Substitutions in a nanobody directed at heme-degrading monooxygenase HmoA

The target is HmoA from Streptosporangiales, or possibly one domain of it: MIARVWRATAAHPGQYRRVFEEEVLHDLQEVPGFRGAYLLADGPELVTLTLFDSMAAVRRFAGDGYEHEHVTPAARATLLRSDPAVRHYEVLAQADGPGG

The starting binder is a 122-residue nanobody: QLQLVESGGGLVQAGGSLRLSCTASGFGLRNGWFRQGPGKEREFVASIYLYTGSTYYADSVKGRFTISRDNAKNTLYLQMNSLKSEDTAVYYCATAPGAYGRGYYPENVDYWGKGTRVTVSS

The site includes a largely acidic helical stretch of the target (E23, H26, D27, E30), the adjoining V31 and P32, a segment from R59 to G65, and a patch from H70 to A74. Numbering is sequential along each chain and follows no antibody scheme. Every structure and binding effect described here is a computational prediction, not a measurement. Each mutant is made from, and compared with, the best design so far, called the parent.

How does the Y49K mutant fare against the parent?

Result: It is predicted to fare far worse. Binder Y49 rests against target E30 and hydrogen bonds to the backbone of R60, whereas the lysine mutant has no reliable docked position. A positive charge might seem suited to E30, but a flexible lysine probably cannot replace the broad ring and its hydroxyl.

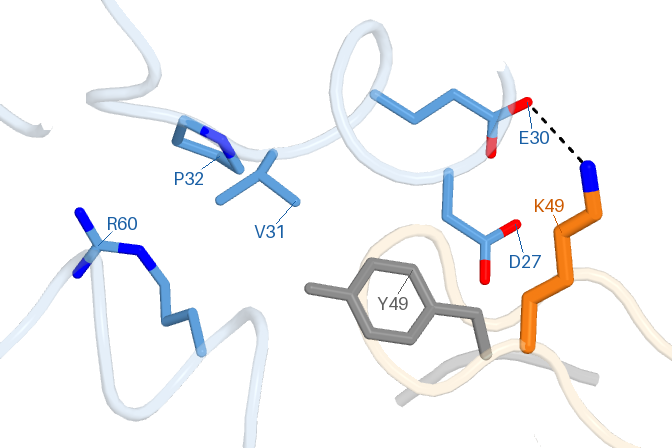
Y49K near target D27, E30, V31, P32 and R60, with the old side chain gray, the new one orange and target residues blue. Throughout, dashed lines are the polar contacts of just the one model drawn; the discussion ignores those that don't recur across predictions.

Is Y49W with E107Y a gain or a loss for binding?

Result: A large predicted loss. In the parent, binder Y49 meets target E30 and R60, and binder E107 lies against target P73. The mutant cannot be placed with confidence. Tryptophan is aromatic but bulkier than tyrosine and lacks its hydroxyl, which may matter, though either substitution could be responsible.

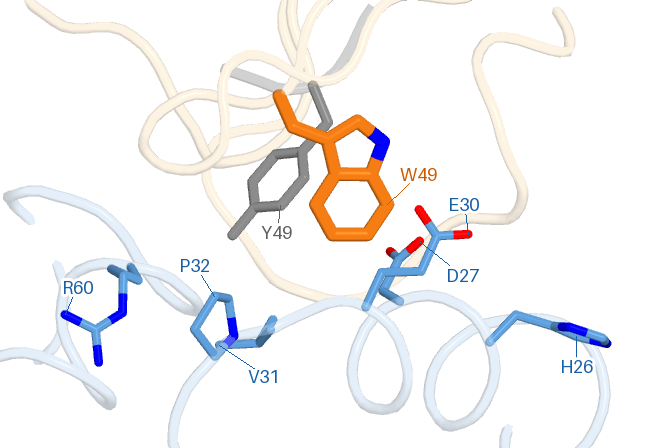
Y49W beside target H26, D27, E30, V31, P32 and R60.

Would P97E with Y104R be a step backward?

Result: No, a large predicted step forward, and this mutant becomes the parent. Binder Y104 has no lasting target contact, while R104 forms a salt bridge with target E23. Binder position 97 only grazes target A62 and G63, before and after. The gain comes despite two lost hydrogen bonds, from binder Y100 to target R4 and binder R102 to target H26. The new charge pair is a plausible reason, but neither substitution is tested alone.

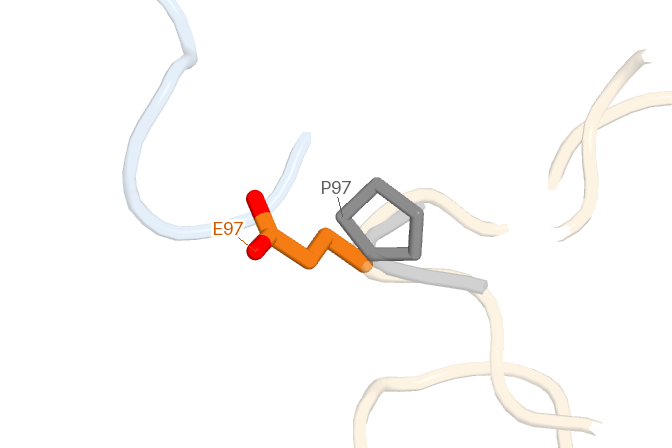
A close view of P97E in the binder.

How does G101S with N108D compare with this parent?

Result: It fares far worse in the prediction. Binder position 101 keeps its backbone hydrogen bond to target D27, and D108, like N108, touches and hydrogen bonds to target H70. These unchanged contacts do not explain the drop.

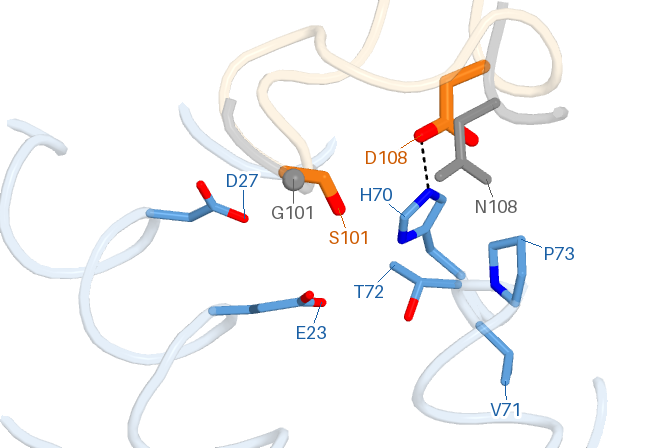
N108D and G101S with target E23, D27 and H70 to P73.

Is L29N a gain or a loss?

Result: A predicted gain, and it is carried forward. Binder L29 lies against target R60, F61 and G63. Asparagine stays against R60 and hydrogen bonds to the backbones of target R59 and R60, suggesting that this exposed main chain suits a polar amide better than a hydrocarbon. Hydrogen bonds also appear from binder S54 to target E30 and from binder E97 to the backbone of target G65.

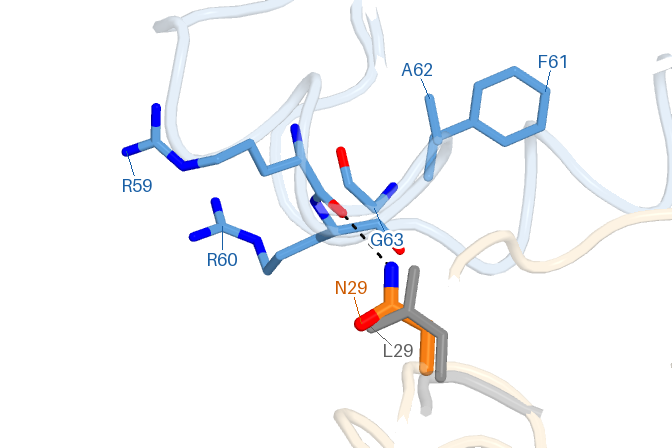
L29N alongside target R59 to G63.

Would N29R with Y51R set the binder back?

Result: Yes, predicted binding worsens greatly, and no dependable pose emerges. The parent uses N29 to bond to the target backbone and Y51 to cover target P32 and R60. Two long, positive side chains near R60 may fit poorly and be repelled, though their effects cannot be separated.

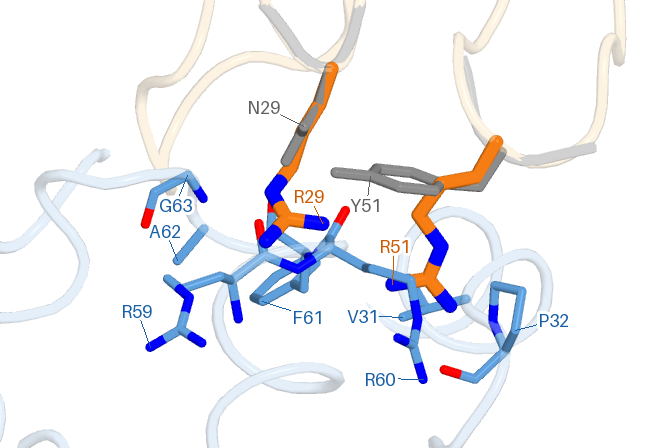
N29R and Y51R laid onto the parent's pose, near target V31, P32 and R59 to G63.

How does L50K with N108S fare?

Result: It is predicted to fare better, and both substitutions pass into the parent. Binder position 50 makes no steady target contact as leucine or lysine. Binder N108 by now only brushes target V71, T72 and P73, whereas S108 hydrogen bonds to target H70. The short hydroxyl side chain may suit that histidine, but an indirect contribution from K50 remains possible.

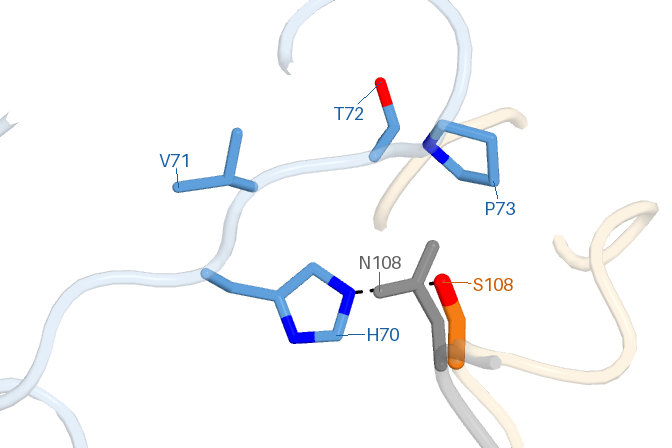
N108S next to target H70, V71, T72 and P73.

Does R102L bring a gain or a loss?

Result: A large computed loss. Binder R102 leans on target H26 and makes a backbone hydrogen bond to D27; leucine holds neither contact. The backbone bond between binder A99 and target F61 also goes, and binder E97 comes close to the like-charged target D64, although new bonds form elsewhere. Arginine's length and charge probably help seat this loop on the acidic helix.

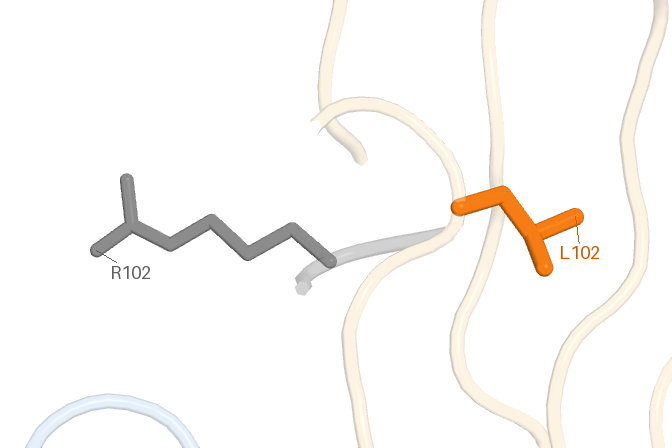
R102L, with the parent binder laid onto the mutant's pose.

Would S54K with R104N be a step backward?

Result: Yes, modelled binding is far worse. Binder S54 hydrogen bonds to target E30, while K54 merely rests against it. Binder N104 loses the salt bridge that R104 makes with target E23, and the bridge from binder R30 to target E30 disappears too. Losing both charge pairs is a likely cost, and the added lysine supplies no replacement.

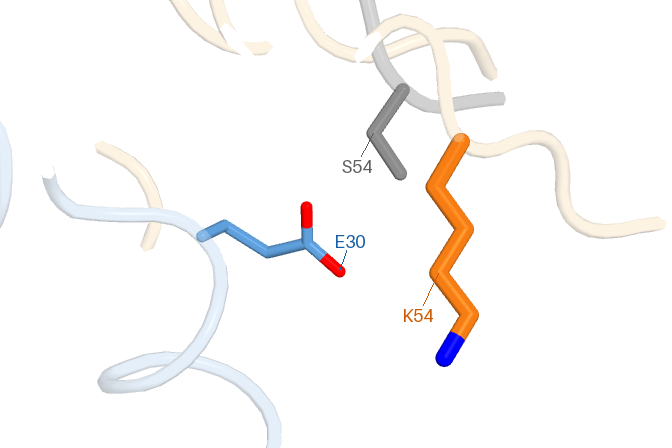
S54K beside target E30.

How does G101S with Y105K fare against the parent?

Result: Far worse, by prediction. Binder S101 retains the backbone bond to target D27. Binder Y105 hydrogen bonds to target E23 and lies across E23, T72 and P73, but K105 offers only a salt bridge to E23, while binder R104 loses its own. The mutant seems to exchange one charge pair for another and surrender the ring's packing, though S101 may contribute.

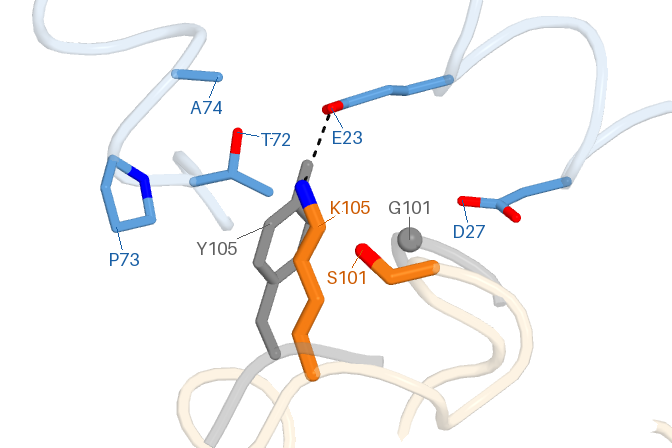
Y105K and G101S with target E23, D27, T72, P73 and A74.

Is Y51V a gain or a loss for binding?

Result: A large loss is predicted. Binder Y51 spans target P32 and R60, and with valine the complex has no trustworthy pose. A flat ring packs well against proline and arginine, and a short, branched side chain probably cannot reach both.

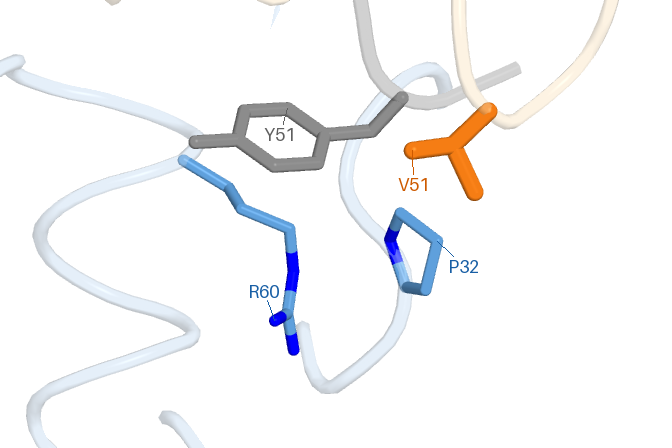
Y51V near target P32 and R60.

Would Y105V move the binder backward?

Result: Yes, expected binding falls sharply. Valine still touches target P73 but gives up tyrosine's contacts with E23 and T72. Binder R104 also loses its bridge to target E23, and binder S108 its bond to target H70. The tyrosine may therefore help position its neighbors as well as cover the surface.

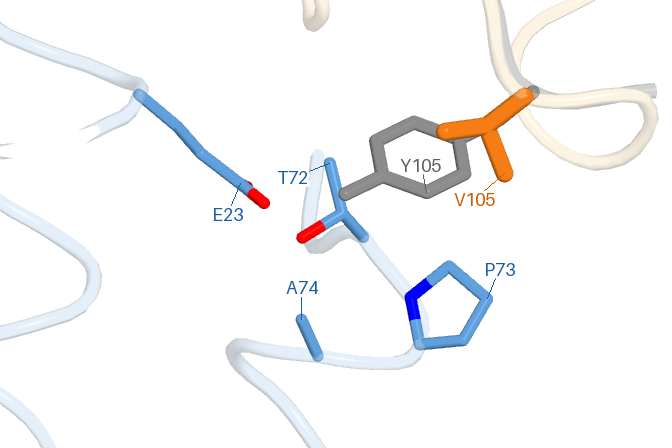
Y105V with target E23, T72, P73 and A74.

How does Y49I compare with the parent?

Result: It is computed to fare far worse. In this parent, binder Y49 covers target E30, V31 and P32 and hydrogen bonds to the R60 backbone. With isoleucine, the binder's placement is uncertain. Hydrophobic character alone appears insufficient where tyrosine provides reach, a flat face and a polar tip.

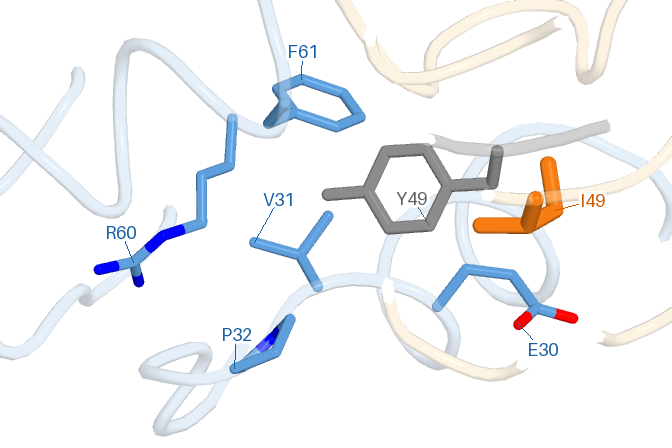
Y49I among target E30, V31, P32, R60 and F61.

Is T52R with Y105H a gain or a loss?

Result: A large predicted loss. Binder R52 keeps threonine's contact with target P32 and adds a hydrogen bond to the E30 backbone. Binder H105 preserves the hydrogen bond to target E23 and the contacts with T72 and P73, losing only the packing against E23. The smaller ring may matter, but the contacts do not account for so large a drop.

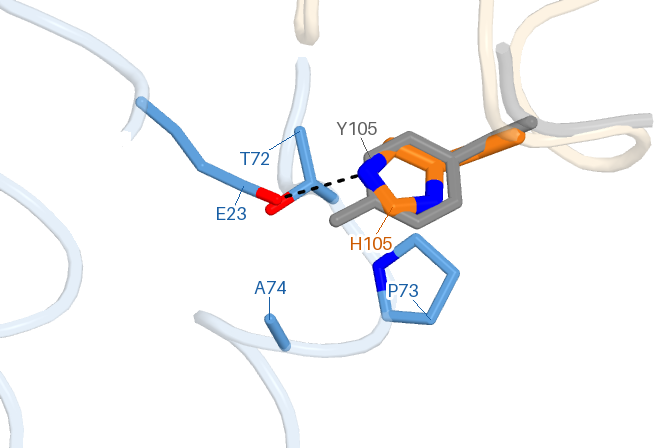
Y105H near target E23, T72, P73 and A74.

Would Y105R with S108D be a step backward?

Result: Yes, predicted binding worsens. Binder D108 hydrogen bonds to target H70, as serine does. Binder R105 forms a salt bridge with target E23 but lacks tyrosine's packing, and binder R104 loses its bridge. Contacts from binder Y100 to target A62 and binder E107 to target P73 also go. Again, a second positive residue seems to bring no extra charge pair.

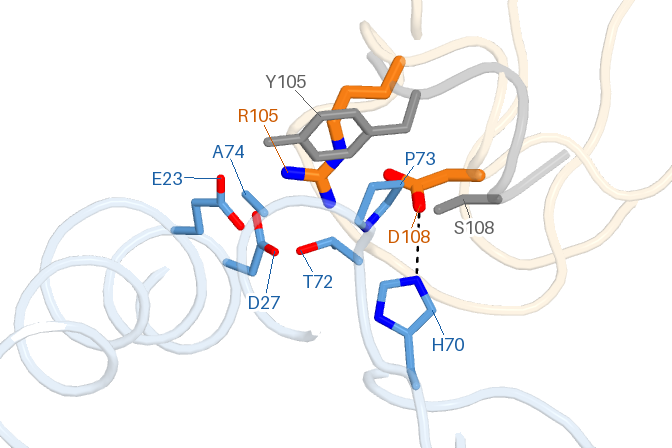
Y105R and S108D with target E23, D27, H70 and T72 to A74.

How does Y105K fare on its own?

Result: Far worse in the model. Here lysine makes no stable target contact in place of tyrosine's hold on E23, T72 and P73. Binder R104 loses its bridge to target E23, and binder Y49 its packing on target E30 and V31. Y105K is thus enough for a large predicted loss without G101S.

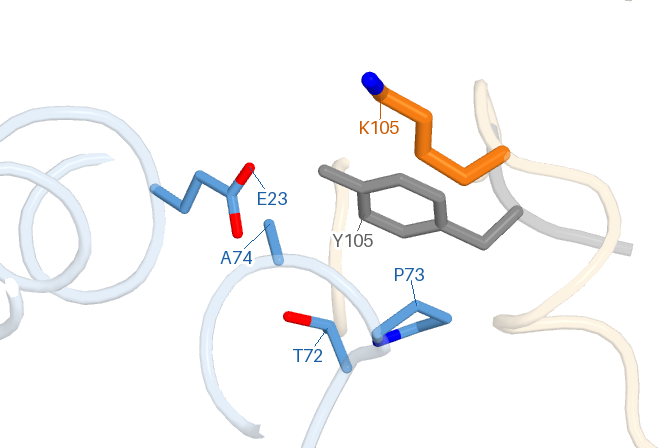
Y105K beside target E23, T72, P73 and A74.

Does Y100W with R104S amount to a gain or a loss?

Result: A predicted loss. Binder W100 sits against target F61, A62 and H70, as tyrosine does, while S104 has no steady contact to replace arginine's salt bridge with target E23. The missing bridge is the likelier cause, but this pair does not establish that tryptophan is harmless.

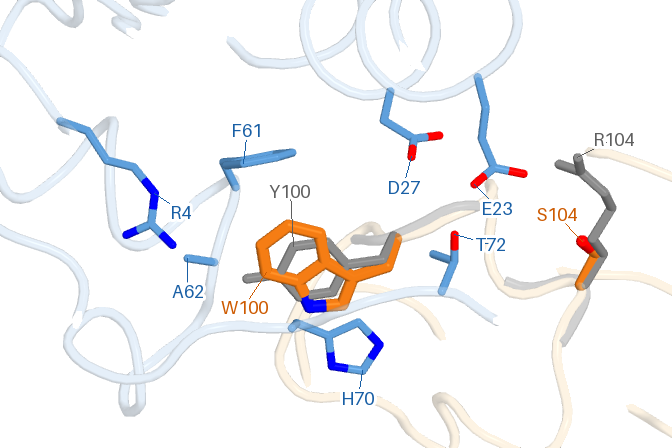
Y100W and R104S with target residues including E23, F61, A62 and H70.

Would G101S alone be a step backward?

Result: Yes, computed binding worsens. Binder S101 keeps glycine's backbone bond to target D27 and even adds a hydrogen bond to E23, so the contacts do not explain the outcome. Glycine may allow a loop shape that serine strains, which would fit the decline of all three mutants carrying G101S.

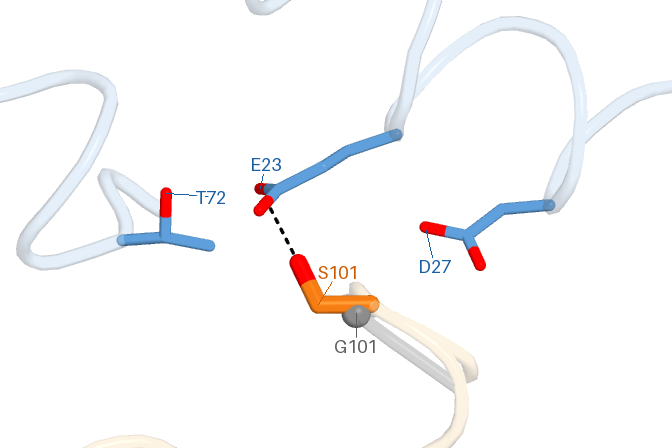
G101S near target E23, D27 and T72.

How does E97N with A99P fare against the parent?

Result: It is predicted to fare far worse. Binder E97 only skims target A62 to G65, while N97 makes a backbone-to-backbone hydrogen bond with G63. Binder P99 presses against target F61, A62 and H70 but loses alanine's backbone bond to F61. The salt bridge from binder R30 to target E30 also breaks. Proline has no backbone NH and restricts loop shape, which may outweigh the added contacts, although its effect is not isolated.

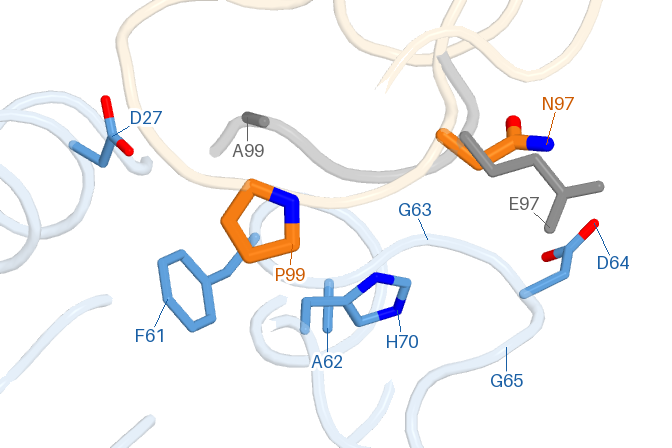
A99P and E97N with target D27, F61 to G65 and H70.

The best design of the series carries L29N, L50K, P97E, Y104R and N108S. It is predicted to bind far better than the start, and its interface is modelled with confidence.

Its sequence is: QLQLVESGGGLVQAGGSLRLSCTASGFGNRNGWFRQGPGKEREFVASIYKYTGSTYYADSVKGRFTISRDNAKNTLYLQMNSLKSEDTAVYYCATAEGAYGRGRYPESVDYWGKGTRVTVSS

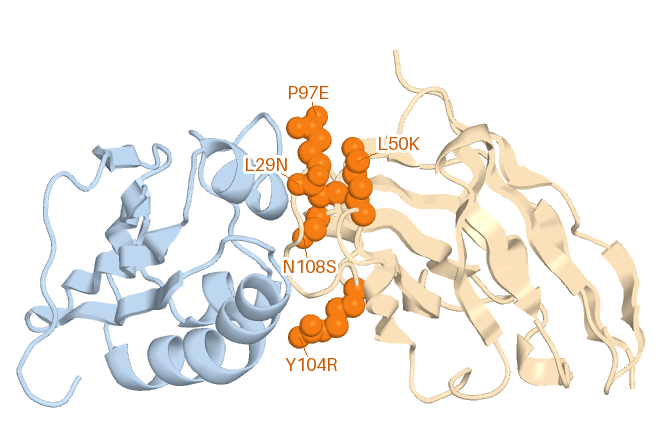
The whole final complex, with the target pale blue, the binder pale orange and side chains that differ from the start as orange spheres.

For this target, the predictions favor tyrosine at three binder positions: Y49 against target E30 to P32 and the R60 backbone, Y51 across target P32 and R60, and Y105 over target E23, T72 and P73. Binder Y100 adds an aromatic contact with target F61, A62 and H70. Along the acidic helix they favor arginine, with binder R102 at target H26 and D27 and binder R104 paired with target E23. Binder R30 pairs with target E30 but is never varied.

Elsewhere the predictions favor compact residues. Binder N29 bonds to the target backbone at R59 and R60, and glycine is preferred to serine at binder position 101. Binder S54, A99 and S108 bond to target E30, F61 and H70 respectively, though their support comes only from double mutants. The predictions argue against replacing Y49, Y51 or Y105 with aliphatic or positive side chains, removing the arginines on the helix, or accepting an extra contact at the price of an existing salt bridge or backbone bond.